Q: An asparagine in a loop near the target's N-terminus hydrogen-bonds to the starting binder through both backbone and side-chain atoms of the binder. The target is a bacterial DUF2383 domain-containing protein, and the binder is a nanobody.

Target: MANKPTPNWQPLTALPLIASLIDGELADGQEHYAALLAARDRPHVLDDATVERSIKLHTEQRDFLGVFAEQLERWRHEQPTDAQRRELDRLEGQLERLRTVLNDILQLAEELKQGTIERVLAKSDLELGIEAMMRMTKGR

Starting nanobody: QVQLQESGGGLVQAGGSLRLSCAASGSLSRHYLMGWYRQAPGKQREFVAISNSRMAQIAGSVKGRFTISRDNAKNTVYLQMNSLEPEDTAVYYCNVQQALVSYWGQGTQVTVSA

Predicted complex (target, then binder):
Amino acid sequence: MANKPTPNWQPLTALPLIASLIDGELADGQEHYAALLAARDRPHVLDDATVERSIKLHTEQRDFLGVFAEQLERWRHEQPTDAQRRELDRLEGQLERLRTVLNDILQLAEELKQGTIERVLAKSDLELGIEAMMRMTKGR
Amino acid sequence: QVQLQESGGGLVQAGGSLRLSCAASGSLSRHYLMGWYRQAPGKQREFVAISNSRMAQIAGSVKGRFTISRDNAKNTVYLQMNSLEPEDTAVYYCNVQQALVSYWGQGTQVTVSA
């Protein structure tokens, strides 16, 4: 991260807001992974744009985990209460779970992307020609 | 990389209401905060409200009078300001934070007259 912008570090009073964000991102990631798994058996239900968007978004999300981890560590030095310290411990665990699910998503999304590429390459010349013709008439 | 368009400021009598809005566009990740800060003449910029897709945090000085809401489909945040007092007079700035990095709007003037 040679050109990383400086984060806007949050006060300890924002702990509930950041906790809700981390918990929500993990829940969303787990749900998305389950959806990708379901699509594995029916790859035609996902298009290229959806898969590429998933890869882009979850790569960026993974890149942000270190920033969240540093925010949690900074709060440990701001004299948190015992309850806040327990929440920080819990959230560190959530970030590790999130890292795992993001890696799983990206691995599966890349697998699905390769399957989509193979399907396009297997299309007949007639099928591709019909699609090109339809694009030309639509642009008129 | 992130553009912010603010609106809704103006002049209002004490006790009145205003609704600010701010639309974000550009390179937005799924994981961002949107909210509002304000700066009165001669004072430092101060936190007003901020939200993610699920919850919000509001400054104690305006709690109960101001409400933040968010339309995630439009990447737009709203600040409903009720029971306005002259002390609420300030330039209100929209704020987006991605990975704790802030982007700022140009600000909209809110003036509350006695």

How should I read what follows?

A: All structures and binding effects here come from prediction, not experiment. Numbering runs sequentially along each chain, not by an antibody scheme. Replaced residues are the binder's, and the residues they touch are the target's. That asparagine is Asn8, beside a largely helical site. Each candidate is compared with the running best, initially the starting nanobody.

Q: Ser102 in CDR3 hydrogen-bonds to Asn8. What does Ser102→Glu do?

A: The modelled interface deteriorates. No reliable pose emerges, so contacts cannot explain why.

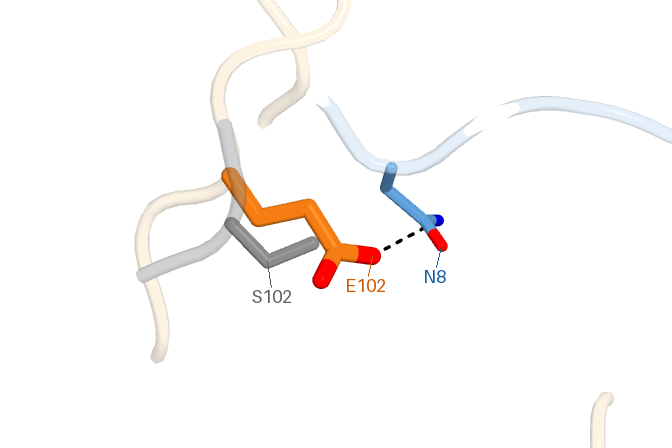
Ser102→Glu beside target Asn8, with the old side chain gray, the new one orange and target residues blue. In every panel, a dashed line is a polar contact in that particular model; the text counts only contacts that most of the models share.

Q: Met55 in CDR2 lies against Pro16, Leu17 and Ser20. In CDR3, Ala99 touches Phe64, while Leu100 meets Trp9, Val67 and Gln71 and bonds backbone to backbone with Asn8. What about Met55→Ile, Ala99→Asn and Leu100→Phe?

A: The trio is predicted to be deleterious. The binder's placement becomes uncertain, and no single replacement can be blamed.

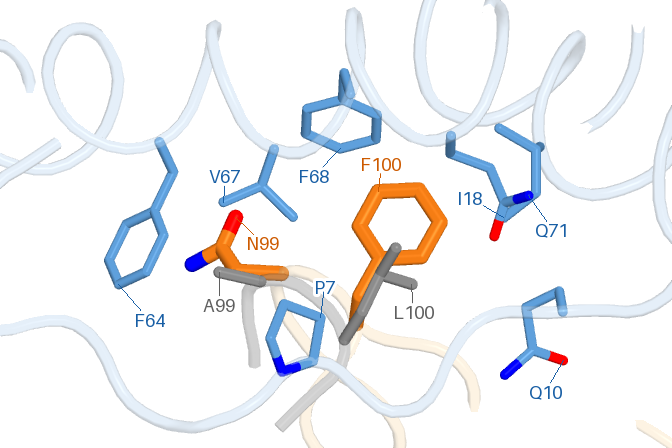
Leu100→Phe and Ala99→Asn among target Pro7, Ile18, Phe64, Val67 and Phe68.

Q: Arg30 in CDR1 forms a salt bridge with Asp28. In CDR2, Ile50 contacts Leu17, and Arg54 grazes Ser20, Gly24 and Asp28. How do Arg30→Pro, Ile50→Val and Arg54→His fare?

A: They make the modelled interface deteriorate, leaving no dependable pose. Proline cannot form the salt bridge and restricts the backbone, either of which might contribute.

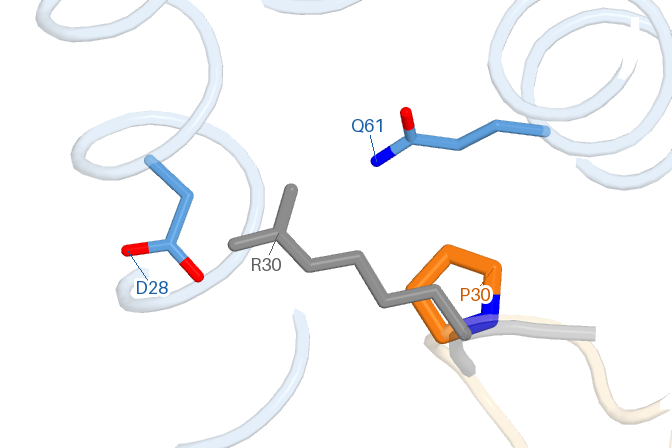
Arg30→Pro near target Asp28 and Gln61, overlaid on the earlier design's pose.

Q: Suppose Arg54→His comes with Gln57→Tyr, where the CDR2 glutamine hydrogen-bonds to the backbone of Thr13?

A: This pair is predicted to be deleterious, and its docking is unresolved. A bulky ring may be unable to reproduce the glutamine's bond, though that replacement is not isolated.

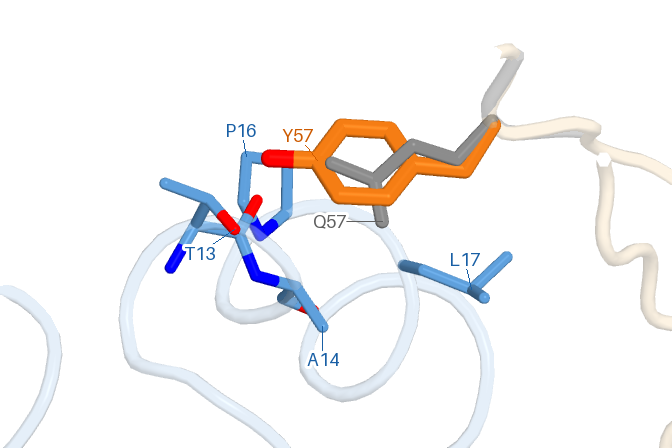
Gln57→Tyr near target Thr13, Ala14, Pro16 and Leu17, overlaid on the earlier design's pose.

Q: His31 in CDR1 rests against Glu25, and Ile50 against Leu17. What follows from His31→Arg with Ile50→Asp?

A: The modelled interface deteriorates, with no trustworthy pose. One possible cause is the cost of putting a carboxylate against a leucine.

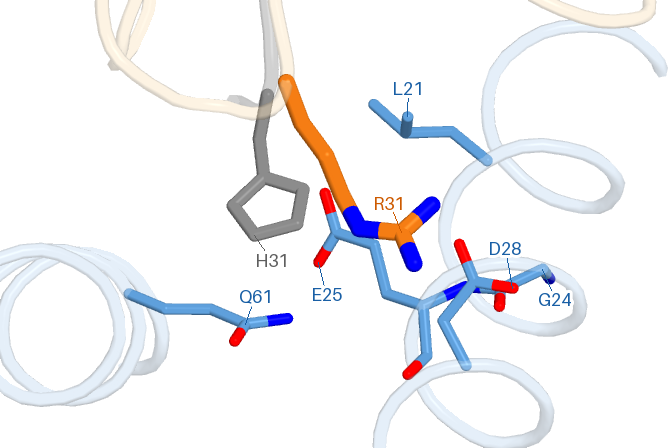
His31→Arg near target Gly24, Glu25 and Asp28, overlaid on the earlier design's pose.

Q: And Leu100→Phe alone, at the contact with Asn8, Trp9, Val67 and Gln71?

A: In the starting nanobody, it is predicted to be deleterious. The complex is too uncertain to show why.

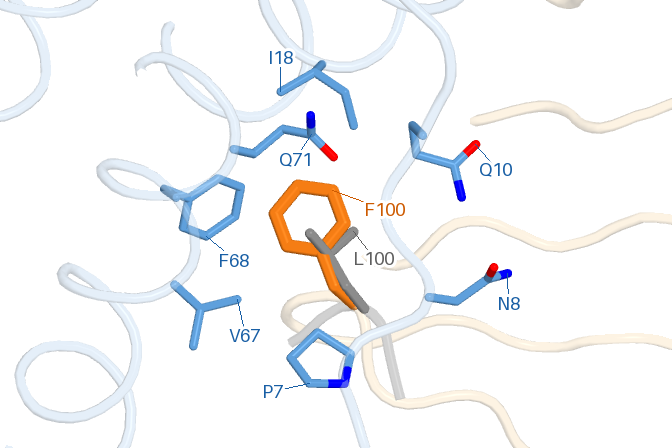
Leu100→Phe among target Pro7, Asn8, Gln10, Ile18, Val67, Phe68 and Gln71.

Q: Asn52 in CDR2 only brushes Leu17, Ser20 and Leu21. What if Asn52→Asp joins Arg54→Tyr and Leu100→Met?

A: Here the modelled interface deteriorates. Lacking a credible pose, the three effects cannot be separated.

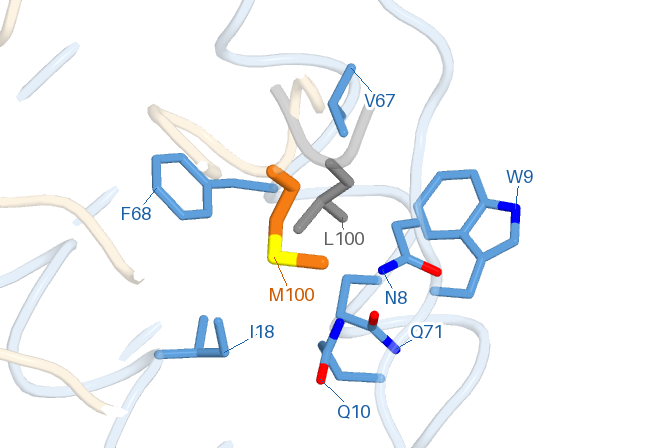
Leu100→Met near target Asn8, Trp9, Ile18, Val67 and Phe68.

Q: What about Arg30→Lys, at the Asp28 salt bridge, with Arg54→Ser, at the glancing contact near Ser20?

A: The pair is predicted to be neutral, so the starting nanobody remains the running best. Lys30 keeps the salt bridge, Ser54 has no persistent partner, and the binder's Gln57 settles against Thr13. Either cation apparently serves Asp28, and Arg54 seems to contribute little in this design.

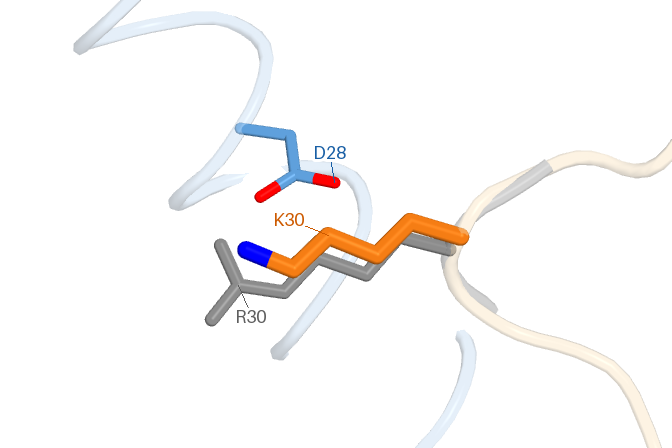
Arg30→Lys beside target Asp28, with the old binder overlaid on the new pose.

Q: Arg30 pairs with Asp28, His31 touches Glu25, and Asn52 sits lightly near Ser20. How do Arg30→Phe, His31→Arg and Asn52→Asp combine?

A: The modelled interface improves, and this candidate becomes the running best. Phe30 lies against Leu57, Glu60, Gln61 and Phe64. Arg31 takes over the Asp28 salt bridge while touching Gly24 and Glu25, and Asp52 hydrogen-bonds to Ser20. The binder's Ser29 also reaches Leu57, and its Ala99 reaches Phe68.

Moving the charge along by one residue plausibly frees position 30 to cover more helical surface. Credit belongs to the set, since Arg31 and Asp52 each appear earlier in candidates that fare worse.

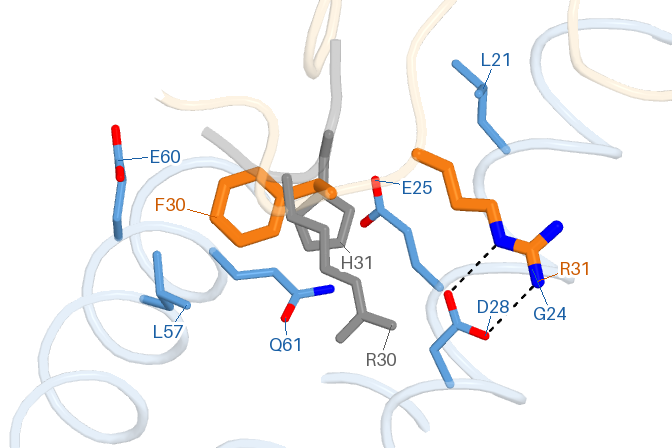
His31→Arg and Arg30→Phe with target Glu25, Asp28, Leu57, Glu60 and Gln61.

Q: Ala99 now touches Phe64 and Phe68, and Leu100 has Ile18 among its neighbors. What do Ala99→Gly and Leu100→Glu do?

A: They are predicted to be strongly deleterious, and no convincing pose remains. Glycine removes a side chain and loosens the loop, while glutamate brings charge to a largely hydrophobic patch. Both could be costly.

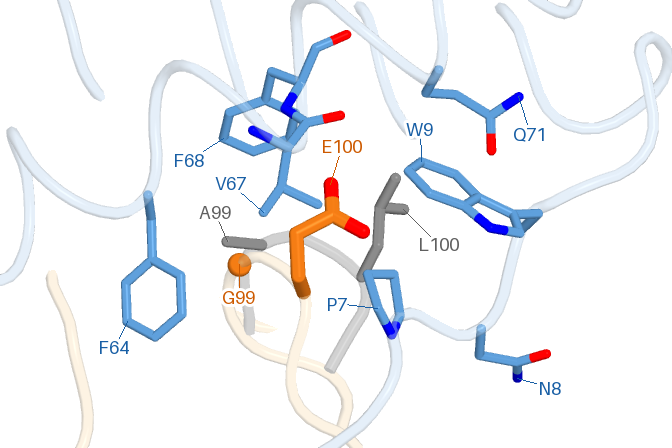
Leu100→Glu and Ala99→Gly near target Trp9, Phe64, Val67 and Phe68, overlaid on the earlier design's pose.

Q: Leu100 contacts Trp9, Ile18, Val67 and Gln71, and both it and Ser102 bond to Asn8. What about Leu100→Phe with Ser102→Glu?

A: Together they are predicted to be beneficial, and both enter the running best. Phe100 keeps the backbone bond and nestles among Pro7, Gln10, Ile18, Val67, Phe68 and Gln71. Glu102 hydrogen-bonds to Asn8 and lies against it. The binder's Arg54 gains a bond to the Ser20 backbone, while its Ala99 loses Phe68.

Each replacement alone sets the starting nanobody back, so the gain seems to depend on their pairing, on the remodelled CDR1 and CDR2, or on both.

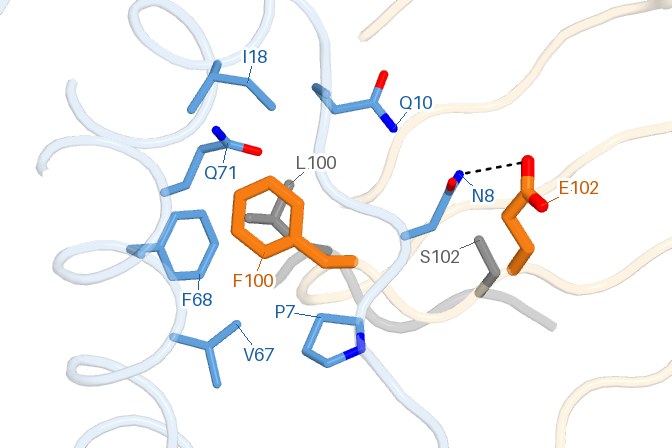
Leu100→Phe and Ser102→Glu with target Pro7, Asn8, Ile18, Val67 and Phe68.

Q: Ala99 still touches Phe64. What happens with Ala99→Asn alone?

A: The modelled interface improves, and Asn99 is carried forward. It too rests against Phe64, which the binder's Phe30 no longer touches. No new hydrogen bond to the target appears, so the contacts leave this gain unexplained.

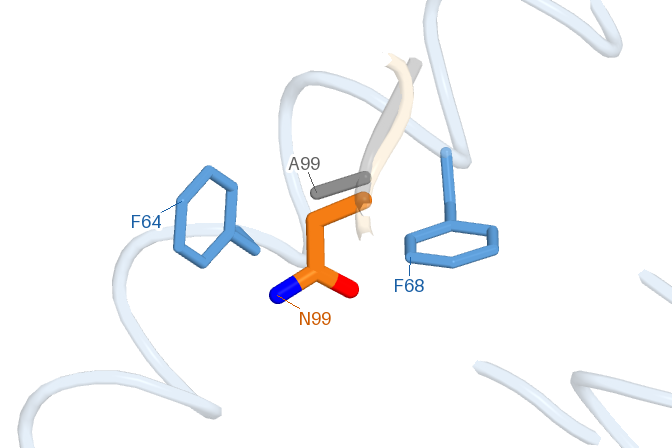
Ala99→Asn beside target Phe64 and Phe68.

Q: Phe30 covers Leu57, Glu60 and Gln61. What is the effect of Phe30→Tyr?

A: It is predicted to be neutral, and the running best keeps phenylalanine. Tyr30 retains those contacts and hydrogen-bonds to Glu60 and the Leu57 backbone. The new bonds may merely repay the cost of taking the hydroxyl out of water.

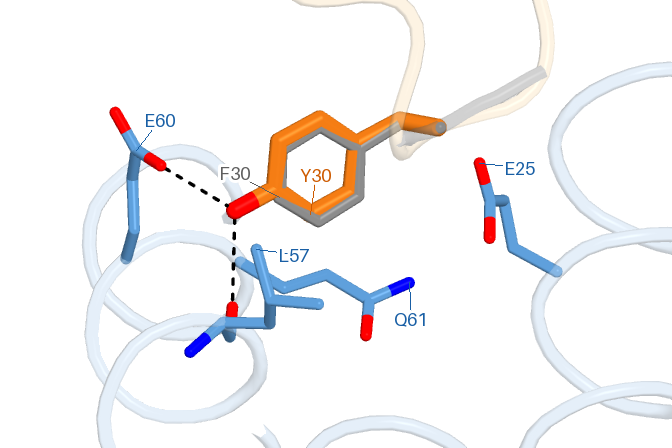
Phe30→Tyr with target Glu25, Leu57, Glu60 and Gln61.

Q: Beside that ring, Arg31 bridges to Asp28 and hydrogen-bonds with Gly24 and Glu25, while Asp52 bonds to Ser20. How about Phe30→Asp, Arg31→Lys and Asp52→Glu?

A: The modelled interface deteriorates sharply. Asp30 only skims Leu57. Lys31 keeps the salt bridge but loses the Gly24 and Glu25 hydrogen bonds, and Glu52 still bonds to Ser20 while touching Leu21. Lost ring contact and an acid near Glu60 are plausible causes, though all three replacements may matter.

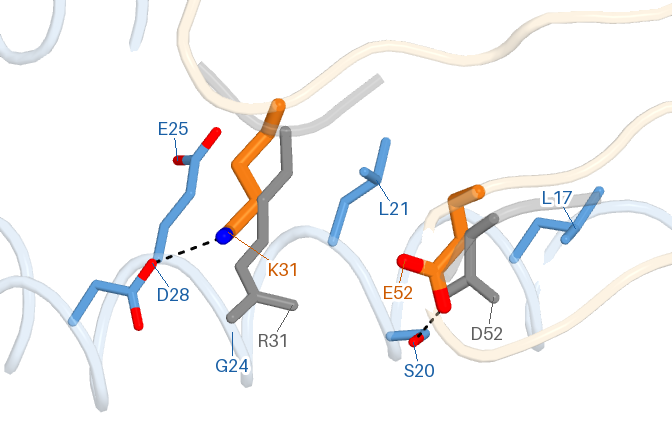
Arg31→Lys and Asp52→Glu with target Ser20, Leu21, Gly24, Glu25 and Asp28.

Q: Tyr32 in CDR1 has marginal contact with Leu21, and Phe100 sits among Pro7, Ile18 and Phe68. What do Phe30→Tyr, Tyr32→Ile and Phe100→Met give?

A: This candidate is predicted to be strongly deleterious and has no well-defined pose. Since Tyr30 alone is neutral, suspicion falls on losing the ring at 32, at 100 or at both.

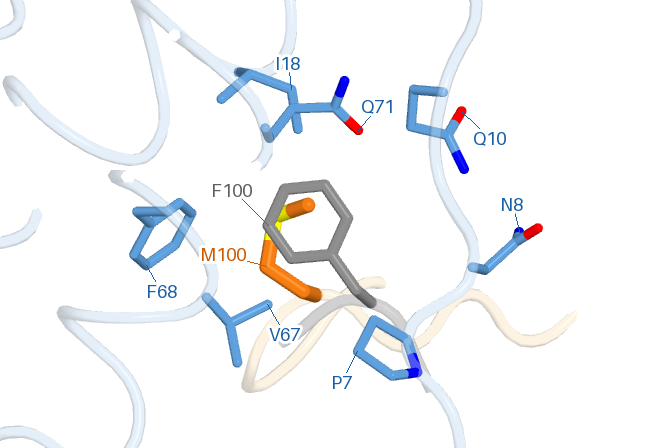
Phe100→Met near target Pro7, Ile18, Val67 and Phe68.

Q: Glu102 touches Asn8 and hydrogen-bonds to it. What does Glu102→Leu change?

A: With it, the modelled interface deteriorates. Leu102 still touches Asn8 but cannot form the side-chain bond, suggesting that polarity matters here. CDR1 contacts shift too: Phe30 trades Glu60 for His58, and Arg31 loses its backbone bond to Glu25.

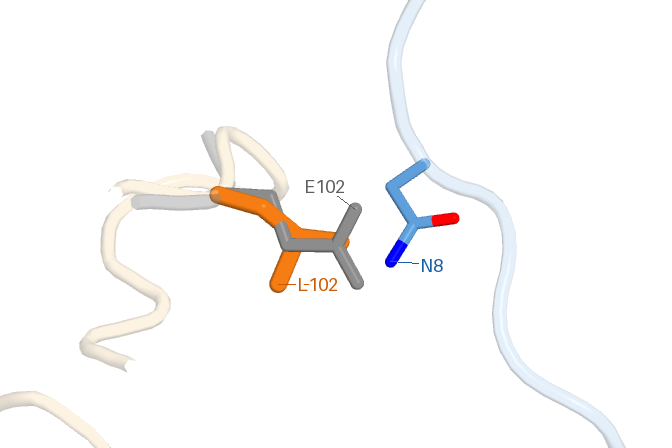
Glu102→Leu beside target Asn8.

Q: Phe30 lies on Leu57, Glu60 and Gln61, Asp52 bonds to Ser20, and Phe100 sits by Ile18 and Phe68. What about Phe30→Leu, Asp52→Phe and Phe100→Leu?

A: The combination is predicted to be strongly deleterious, with the binder's position left in doubt. It shrinks two aromatic anchors and swaps a hydrogen-bonding group for a bulky ring, any of which might contribute.

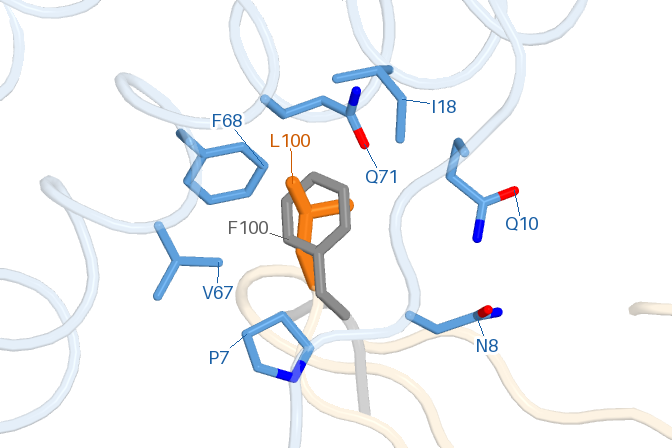
Phe100→Leu near target Pro7, Ile18, Val67 and Phe68.

Q: Which design comes out best overall?

A: The one carrying Arg30→Phe, His31→Arg, Asn52→Asp, Ala99→Asn, Leu100→Phe and Ser102→Glu. Its modelled interface improves greatly over the start and is confidently predicted.

Final nanobody: QVQLQESGGGLVQAGGSLRLSCAASGSLSFRYLMGWYRQAPGKQREFVAISDSRMAQIAGSVKGRFTISRDNAKNTVYLQMNSLEPEDTAVYYCNVQQNFVEYWGQGTQVTVSA

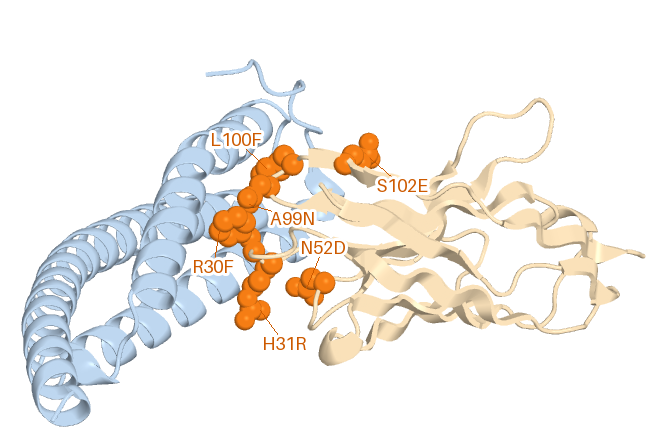
The final complex, with the target pale blue, the binder pale orange and side chains that differ from the start as orange spheres.

Q: What does this target want from a binder?

A: In CDR1, the predictions favor phenylalanine or tyrosine at 30, against target Leu57, Glu60 and Gln61, together with arginine at 31 for Asp28. In CDR2 they favor a hydrogen-bond acceptor at 52 for Ser20. The binder's Leu33 and Met55 supply hydrophobic cover around Leu17, and its Gln57 bonds to the Thr13 backbone.

In CDR3, with those residues in place, they favor asparagine at 99 beside Phe64, phenylalanine at 100 among Pro7, Ile18, Val67 and Phe68, and glutamate at 102. The target's Asn8 bonds with that glutamate, with the binder's Gln97 and with the backbone at 100.

The predictions disfavor leucine at 102 and, on evidence from combined replacements only, acids at 30, 50 or 100 and loss of the aromatic anchors. Context matters throughout: Phe100 and Glu102 are each predicted to hurt the starting nanobody, yet both belong to the best design.